# Antibody Fv designs against a CARD domain-containing protein from Myripristis murdjan

Target sequence: MPADERLRAVRTEFIERVSGPVLSSLLLQLRALNVINSREEETVKDVTPRPDKATKLIDMVINKGQEASSHMITILCELDEFLSAHLGLRDRR

Starting Fv, numbered sequentially along each chain (H: heavy, L: light; target residues are unprefixed): VH: QVQLKESGPGLVAPSQSLSITCTVSGFSLLLSRISWIRQPPGKGLEWLGVIGLLGKEYYNSAFLSRLSISKDNSKSQVFLKMNSLQTDDTAIYYCVRDPFLDDDVWGAGTTVTVSS VL: DVLMTQTPLSLPVSLGDQASISCRSSQSLLDDYLNYAMEWYLQKPGQSPQLLIYKVDERASGVPDRFSGSGSGTDFTLKINRVEAEDLGLYYCFQRLFRIYTFGGGTKLEIK

The two are predicted to dock like this:
Amino acid sequence: MPADERLRAVRTEFIERVSGPVLSSLLLQLRALNVINSREEETVKDVTPRPDKATKLIDMVINKGQEASSHMITILCELDEFLSAHLGLRDRR
Amino acid sequence: QVQLKESGPGLVAPSQSLSITCTVSGFSLLLSRISWIRQPPGKGLEWLGVIGLLGKEYYNSAFLSRLSISKDNSKSQVFLKMNSLQTDDTAIYYCVRDPFLDDDVWGAGTTVTVSS
Amino acid sequence: DVLMTQTPLSLPVSLGDQASISCRSSQSLLDDYLNYAMEWYLQKPGQSPQLLIYKVDERASGVPDRFSGSGSGTDFTLKINRVEAEDLGLYYCFQRLFRIYTFGGGTKLEIK
Repeated sequence: MPADERLRAVRTEFIERVSGPVLSSLLLQLRALNVINSREEETVKDVTPRPDKATKLIDMVINKGQEASSHMITILCELDEFLSAHLGLRDRR
Repeated sequence: QVQLKESGPGLVAPSQSLSITCTVSGFSLLLSRISWIRQPPGKGLEWLGVIGLLGKEYYNSAFLSRLSISKDNSKSQVFLKMNSLQTDDTAIYYCVRDPFLDDDVWGAGTTVTVSS
Repeated sequence: DVLMTQTPLSLPVSLGDQASISCRSSQSLLDDYLNYAMEWYLQKPGQSPQLLIYKVDERASGVPDRFSGSGSGTDFTLKINRVEAEDLGLYYCFQRLFRIYTFGGGTKLEIK
């Protein structure tokens, strides 16, 4: 299953469960990888409350396609082992 | 093409420090864990430690007091430093991209001989 | 750290035989997500090690189906259904559960 389809499949559960600290770290790492640019990073940072911020981030990454989505999955697996396992994202490609 | 290449000193005197550089290409250190593994002559593999995507290090407890791993993401380099070398530290030293969502990739290894 | 005890140390076979290698861990390798963090590696003569099996029983890319892994808890087995010359070398089990990883002592698969 392509990575963007994998993120779409878990979108609702990710939004409900992801913590603020994990979201902040995920945003930072996606910026470091140039998956998102500086303007996009600021746009997500300004979104409140936490579920709306999570929504903005995951939708942005999904819309950027399979490679961007694959990077997000890799980083999330490192940041939150429990959540990524719960979402079924730790399976090999 | 994914590659890892170790560069080390070859010969080191006892009690001195070892420094090995692993230079990677074809992938980002921001997306991969890098392990250091060694193999003494005629012996099995020993896992030494790992540095994660976010820079967190974990070490084999037998080496914890004298081993450090660091990296420079911008230079695509991972560094191993081991202090207080003895002759039984003679080995081939490998850097390895850990299997995670992708299969592992091993460097060719660099031989370090600890001898007077 | 988790101790990985591997037997036998040497396994002489004839080509075409089935080979079986055992690995025992000092602690359960079952993670909180009901996966086993246990891998098998092959080191062919003069080469770097290569991953054969991960999660106890899943073959890595390009690994022939004559290789299979099994086990649970603390007891794990690698089987080679019909040994070929290219299968000769050193086999290692490896645990990756506790962030401090460990190899088994190795098994040399060699011709009688």

All structures and effects described here are computed, and none rests on a binding measurement.

## Design 1: H:L31Y and H:R33H

In CDR-H1, H:Leu31 rests against Leu33, His71, Thr74 and Ile75, while H:Arg33 forms a salt bridge with Glu78. The pair of edits is predicted to be highly unfavorable for binding. No reliable pose emerges. Tyrosine may be too bulky for the leucine's site, but the two effects cannot be separated.

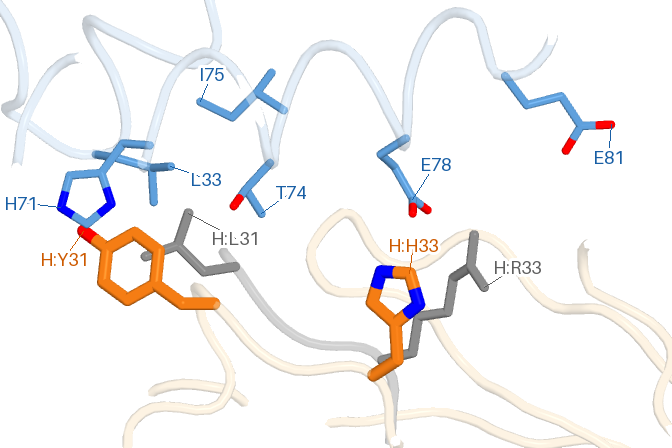
H:L31Y and H:R33H near Leu33, His71, Thr74, Ile75 and Glu78, with old side chains gray, new ones orange and target residues blue. Only one of the repeated predictions is pictured each time, with dashes for its possible hydrogen bonds; the text follows the consensus of the predictions, so the two can differ.

## Design 2: H:D103W

H:Asp103 in CDR-H3 pairs with Arg92. Compared with the current lead, still the starting Fv, tryptophan produces looser predicted binding. It only grazes Arg92, and the H:Arg33 bridge to Glu78 disappears. H:Asp102 picks up a salt bridge with Arg92, apparently too little compensation for the missing acid.

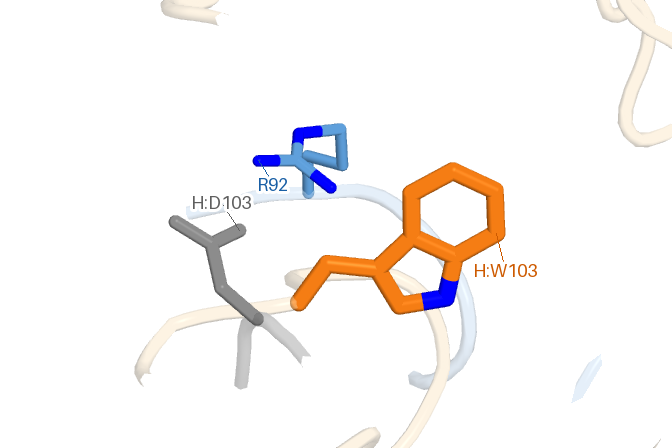
H:D103W beside Arg92.

## Design 3: L:Y33F

L:Tyr33 in CDR-L1 lies against Glu81, Phe82 and Ala85 and hydrogen-bonds to the backbone of the first two. The variant's predicted affinity comes out ahead, making it the current lead. Phenylalanine keeps all three packing partners and adds Arg90, while H:Asp103 gains a salt bridge with Arg93. The ring seems to matter more than the hydroxyl, which is costly to strip of water.

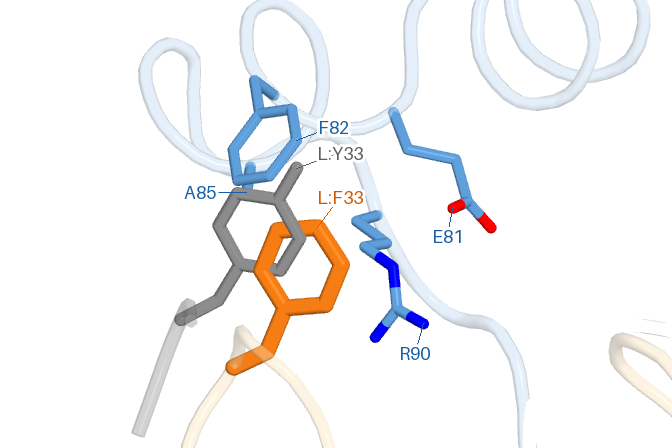
L:Y33F with Glu81, Phe82, Ala85 and Arg90.

## Design 4: H:D103P and L:D32E

H:Asp103 now pairs with Arg93, and L:Asp32 in CDR-L1 has no stable target contact. Together the edits are expected to be strongly unfavorable. Proline makes no lasting contact, and glutamate just brushes Phe82. The lost salt bridge is a plausible cause, though neither edit is tested alone.

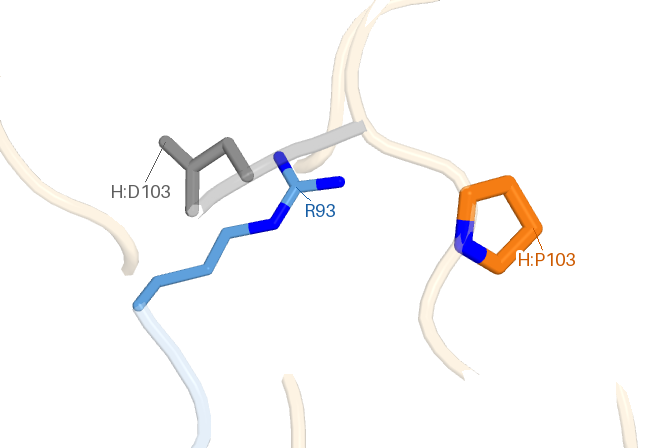
H:D103P near Arg93, with the old binder laid onto the new pose.

## Design 5: H:L30M and H:G52R

H:Leu30 in CDR-H1 touches Ala32 and Leu33, while H:Gly52 in CDR-H2 has no steady partner. Relative to the current lead, the edits produce tighter modelled binding, and both are carried forward. Methionine preserves the leucine's contacts, arginine settles against Glu78, and H:Leu101 gains contact with Thr74. Added surface and positive charge near Glu78 may help, but the credit cannot be divided.

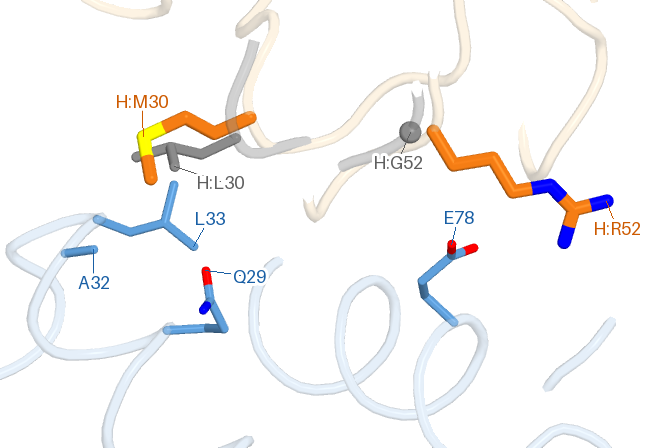
H:L30M and H:G52R with Gln29, Ala32, Leu33 and Glu78.

## Design 6: H:F100V

H:Phe100 in CDR-H3 covers the helical residues Thr74, Cys77 and Glu78. The variant's computed affinity comes out far behind the current lead's. Valine holds no consistent contact, probably because it is too short to span the surface beneath the ring.

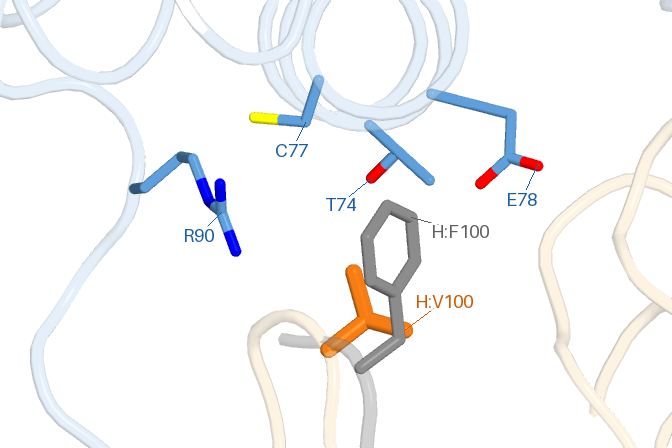
H:F100V with Thr74, Cys77, Glu78 and Arg90.

## Design 7: H:L53I and H:F100V

H:Leu53 in CDR-H2 leans on Glu78, and H:Phe100 on Thr74, Cys77 and Glu78. The combination is predicted to be very unfavorable. Isoleucine retains Glu78, whereas valine merely skims Asp91 and Arg92. H:F100V alone causes a large drop, so it probably accounts for this one.

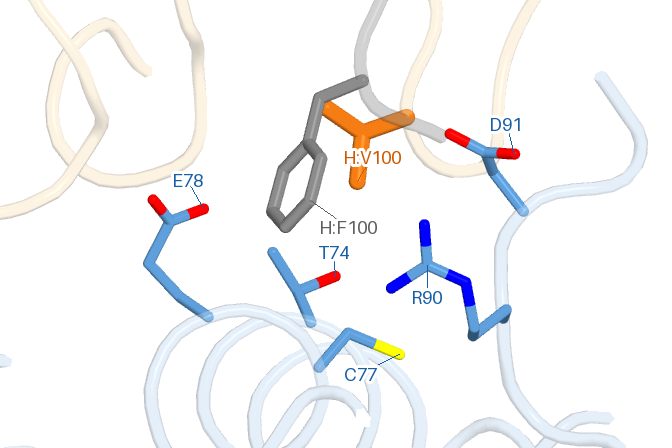
H:L53I is not the focus of this view, which shows H:F100V with Thr74, Cys77, Glu78 and Asp91.

## Design 8: H:L31I and H:L53I

H:Leu31 contacts Leu33, His71, Thr74 and Ile75, and H:Leu53 contacts Glu78. The two isoleucines produce looser predicted binding than the current lead. H:Ile53 keeps its partner, but H:Ile31 loses Thr74 and Ile75, and CDR-H3 packing thins. Branching nearer the backbone may fit poorly at H:31, although that edit is not isolated.

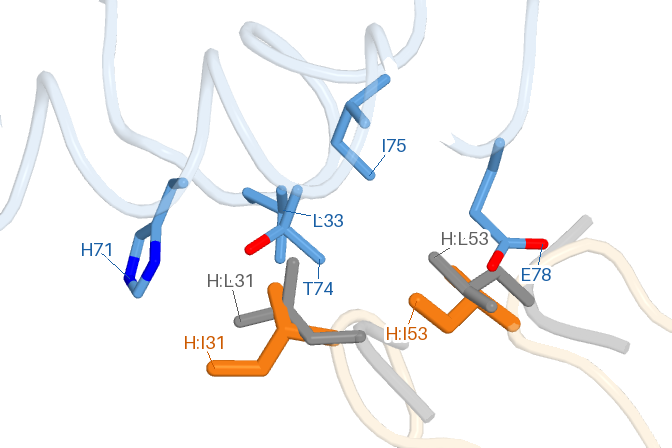
H:L31I and H:L53I with Leu33, His71, Thr74, Ile75 and Glu78.

## Design 9: H:P99H

H:Pro99 in CDR-H3 has no regular contact with the target. The variant's modelled affinity comes out behind. Histidine reaches Thr74, but H:Leu101 loses that residue and L:Phe33 leaves Glu81 and Phe82. Proline's rigid backbone may help position its neighbors.

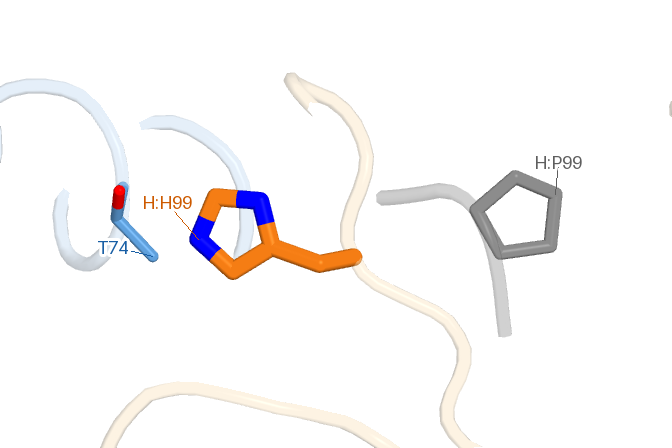
H:P99H near Thr74, with the old binder laid onto the new pose.

## Design 10: H:L101D and L:E39W

H:Leu101 in CDR-H3 sits on Thr74 and Cys77, while L:Glu39 in CDR-L1 does not stably touch the target. These edits are predicted to be strongly unfavorable, and the complex cannot be placed with confidence. Either a charge at a packing position or a bulky tryptophan within the Fv could be responsible.

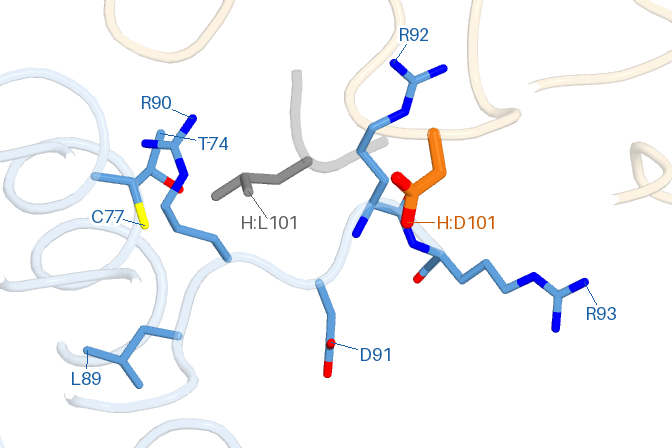
H:L101D near Thr74, Cys77 and Arg90, with the variant laid onto the earlier design's pose.

## Design 11: H:P99D and L:E58Y

Neither H:Pro99 nor L:Glu58 in CDR-L2 steadily contacts the target. Against the current lead, the edits produce looser computed binding. Aspartate makes a backbone hydrogen bond with Arg92, and tyrosine finds no partner. H:Phe100 loses Thr74 and Glu78, and H:Leu101 loses Thr74, again suggesting a structural role for proline, though L:E58Y may contribute.

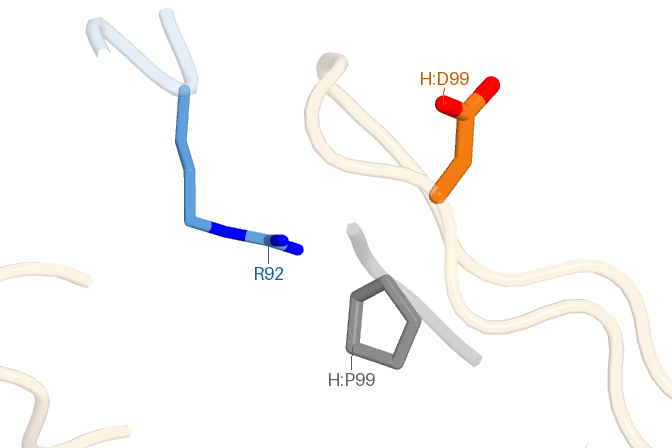
H:P99D beside Arg92.

## Design 12: H:P99Q

H:Pro99, itself without a steady partner, directly precedes H:Phe100. The variant's predicted affinity comes out far behind. Glutamine scarcely reaches Arg92, H:Phe100 trades Thr74 and Glu78 for Arg90, and H:Leu101 leaves Thr74. That last contact is lost with every replacement tried, so proline likely holds the loop against the helix.

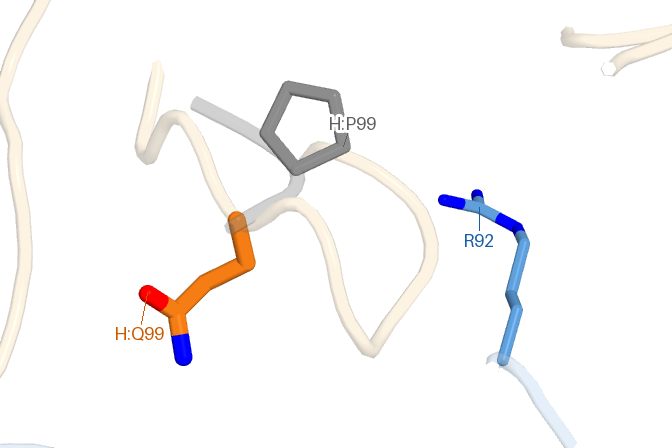
H:P99Q beside Arg92.

## Design 13: H:L54E

H:Leu54 in CDR-H2 nestles against Gln29, Glu78 and Leu79. Glutamate here is expected to be highly unfavorable for binding. It gives up that packing and brings a negative charge close to Glu78. Repulsion and lost nonpolar contact probably outweigh a new salt bridge between H:Arg52 and Glu78.

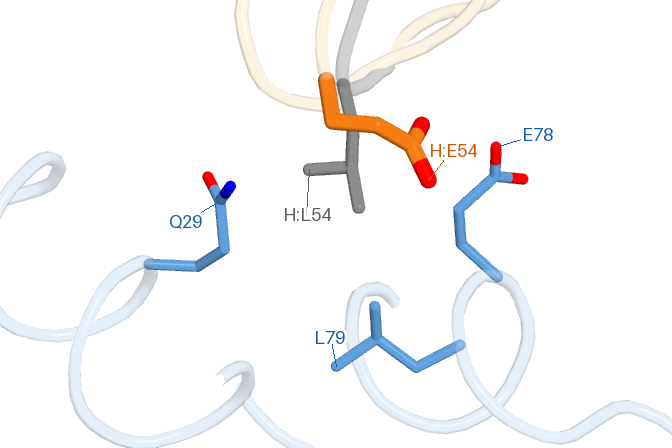
H:L54E with Gln29, Glu78 and Leu79.

## Design 14: H:R33H and L:R96D

H:Arg33 forms a salt bridge with Glu78, and L:Arg96 in CDR-L3 has no stable target contact. The edits produce much tighter predicted binding than the current lead, and both are kept. Histidine only brushes Glu78, and H:Arg52 takes over the bridge. L:Asp96 finds no partner, while H:Leu101 gains packing and a backbone-to-backbone hydrogen bond with Arg93.

Removing two arginines may ease charge crowding and suit the target's arginine-rich tail, but neither edit is isolated. Design 1 also contains H:R33H, there with H:L31Y and without H:Arg52, so its effect may depend on context.

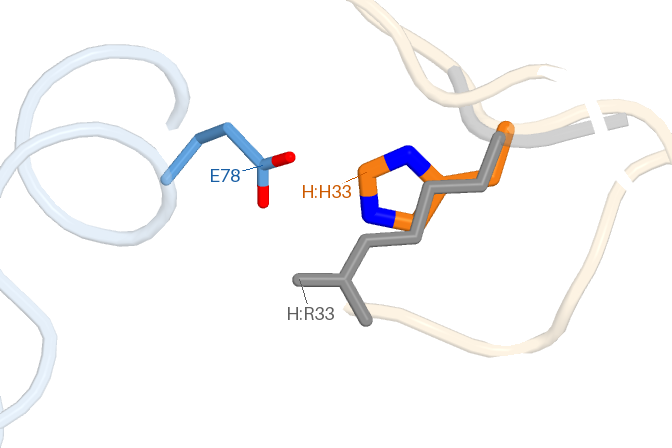
H:R33H beside Glu78.

## Design 15: H:D102Q and L:F33V

H:Asp102 in CDR-H3 makes a backbone hydrogen bond with Arg92 and a salt bridge with Arg93. L:Phe33 covers Glu81, Phe82 and Ala85. The variant's modelled affinity comes out behind the current lead's. Glutamine only grazes Arg92, valine keeps just Ala85, and H:Leu101 releases Arg93. Both the lost charge and the lost ring may contribute.

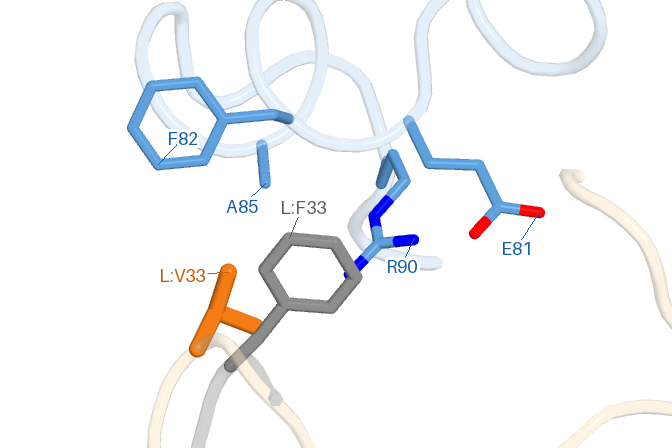
L:F33V with Glu81, Phe82, Ala85 and Arg90.

## Final design

Design 14 is the best overall, with far tighter predicted binding than the starting Fv. It carries H:L30M, H:R33H, H:G52R, L:Y33F and L:R96D.

Final sequence: VH: QVQLKESGPGLVAPSQSLSITCTVSGFSLMLSHISWIRQPPGKGLEWLGVIRLLGKEYYNSAFLSRLSISKDNSKSQVFLKMNSLQTDDTAIYYCVRDPFLDDDVWGAGTTVTVSS VL: DVLMTQTPLSLPVSLGDQASISCRSSQSLLDDFLNYAMEWYLQKPGQSPQLLIYKVDERASGVPDRFSGSGSGTDFTLKINRVEAEDLGLYYCFQDLFRIYTFGGGTKLEIK

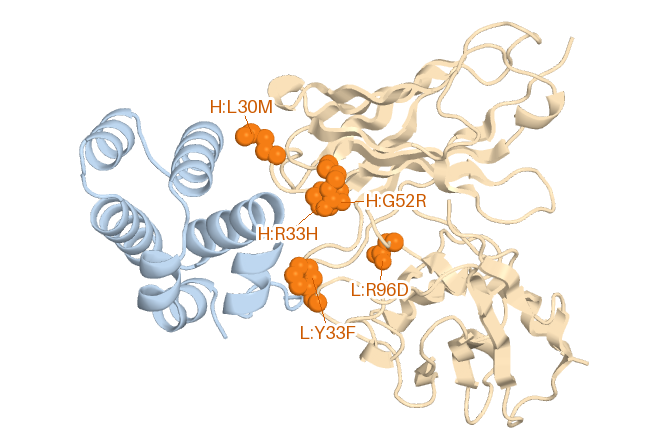
The final complex, with the target pale blue, the binder pale orange and side chains that differ from the start as orange spheres.

## What the predictions favor

On the target's helices, the predictions favor well-fitted nonpolar side chains: methionine or leucine at H:30 against Ala32 and Leu33, and leucines at H:31, H:53, H:54 and H:101. Phenylalanine suits H:100 over Thr74 and Cys77, apparently supported by H:Pro99. It also suits L:33 over Glu81, Phe82 and Ala85, where it outperforms tyrosine.

The favored charges complement the target's. H:Arg52 and L:Arg99 meet Glu78, the latter also reaching Glu81, while H:Asp102 and H:Asp103 hold Arg93 and Arg92 in the tail.

Single edits argue against shrinking H:Phe100, replacing H:Pro99, placing an acid at H:54 or exchanging H:Asp103 for tryptophan. Paired edits add less certain warnings against reshaping H:Leu31, charging H:101, neutralizing H:Asp102 or removing the ring at L:33.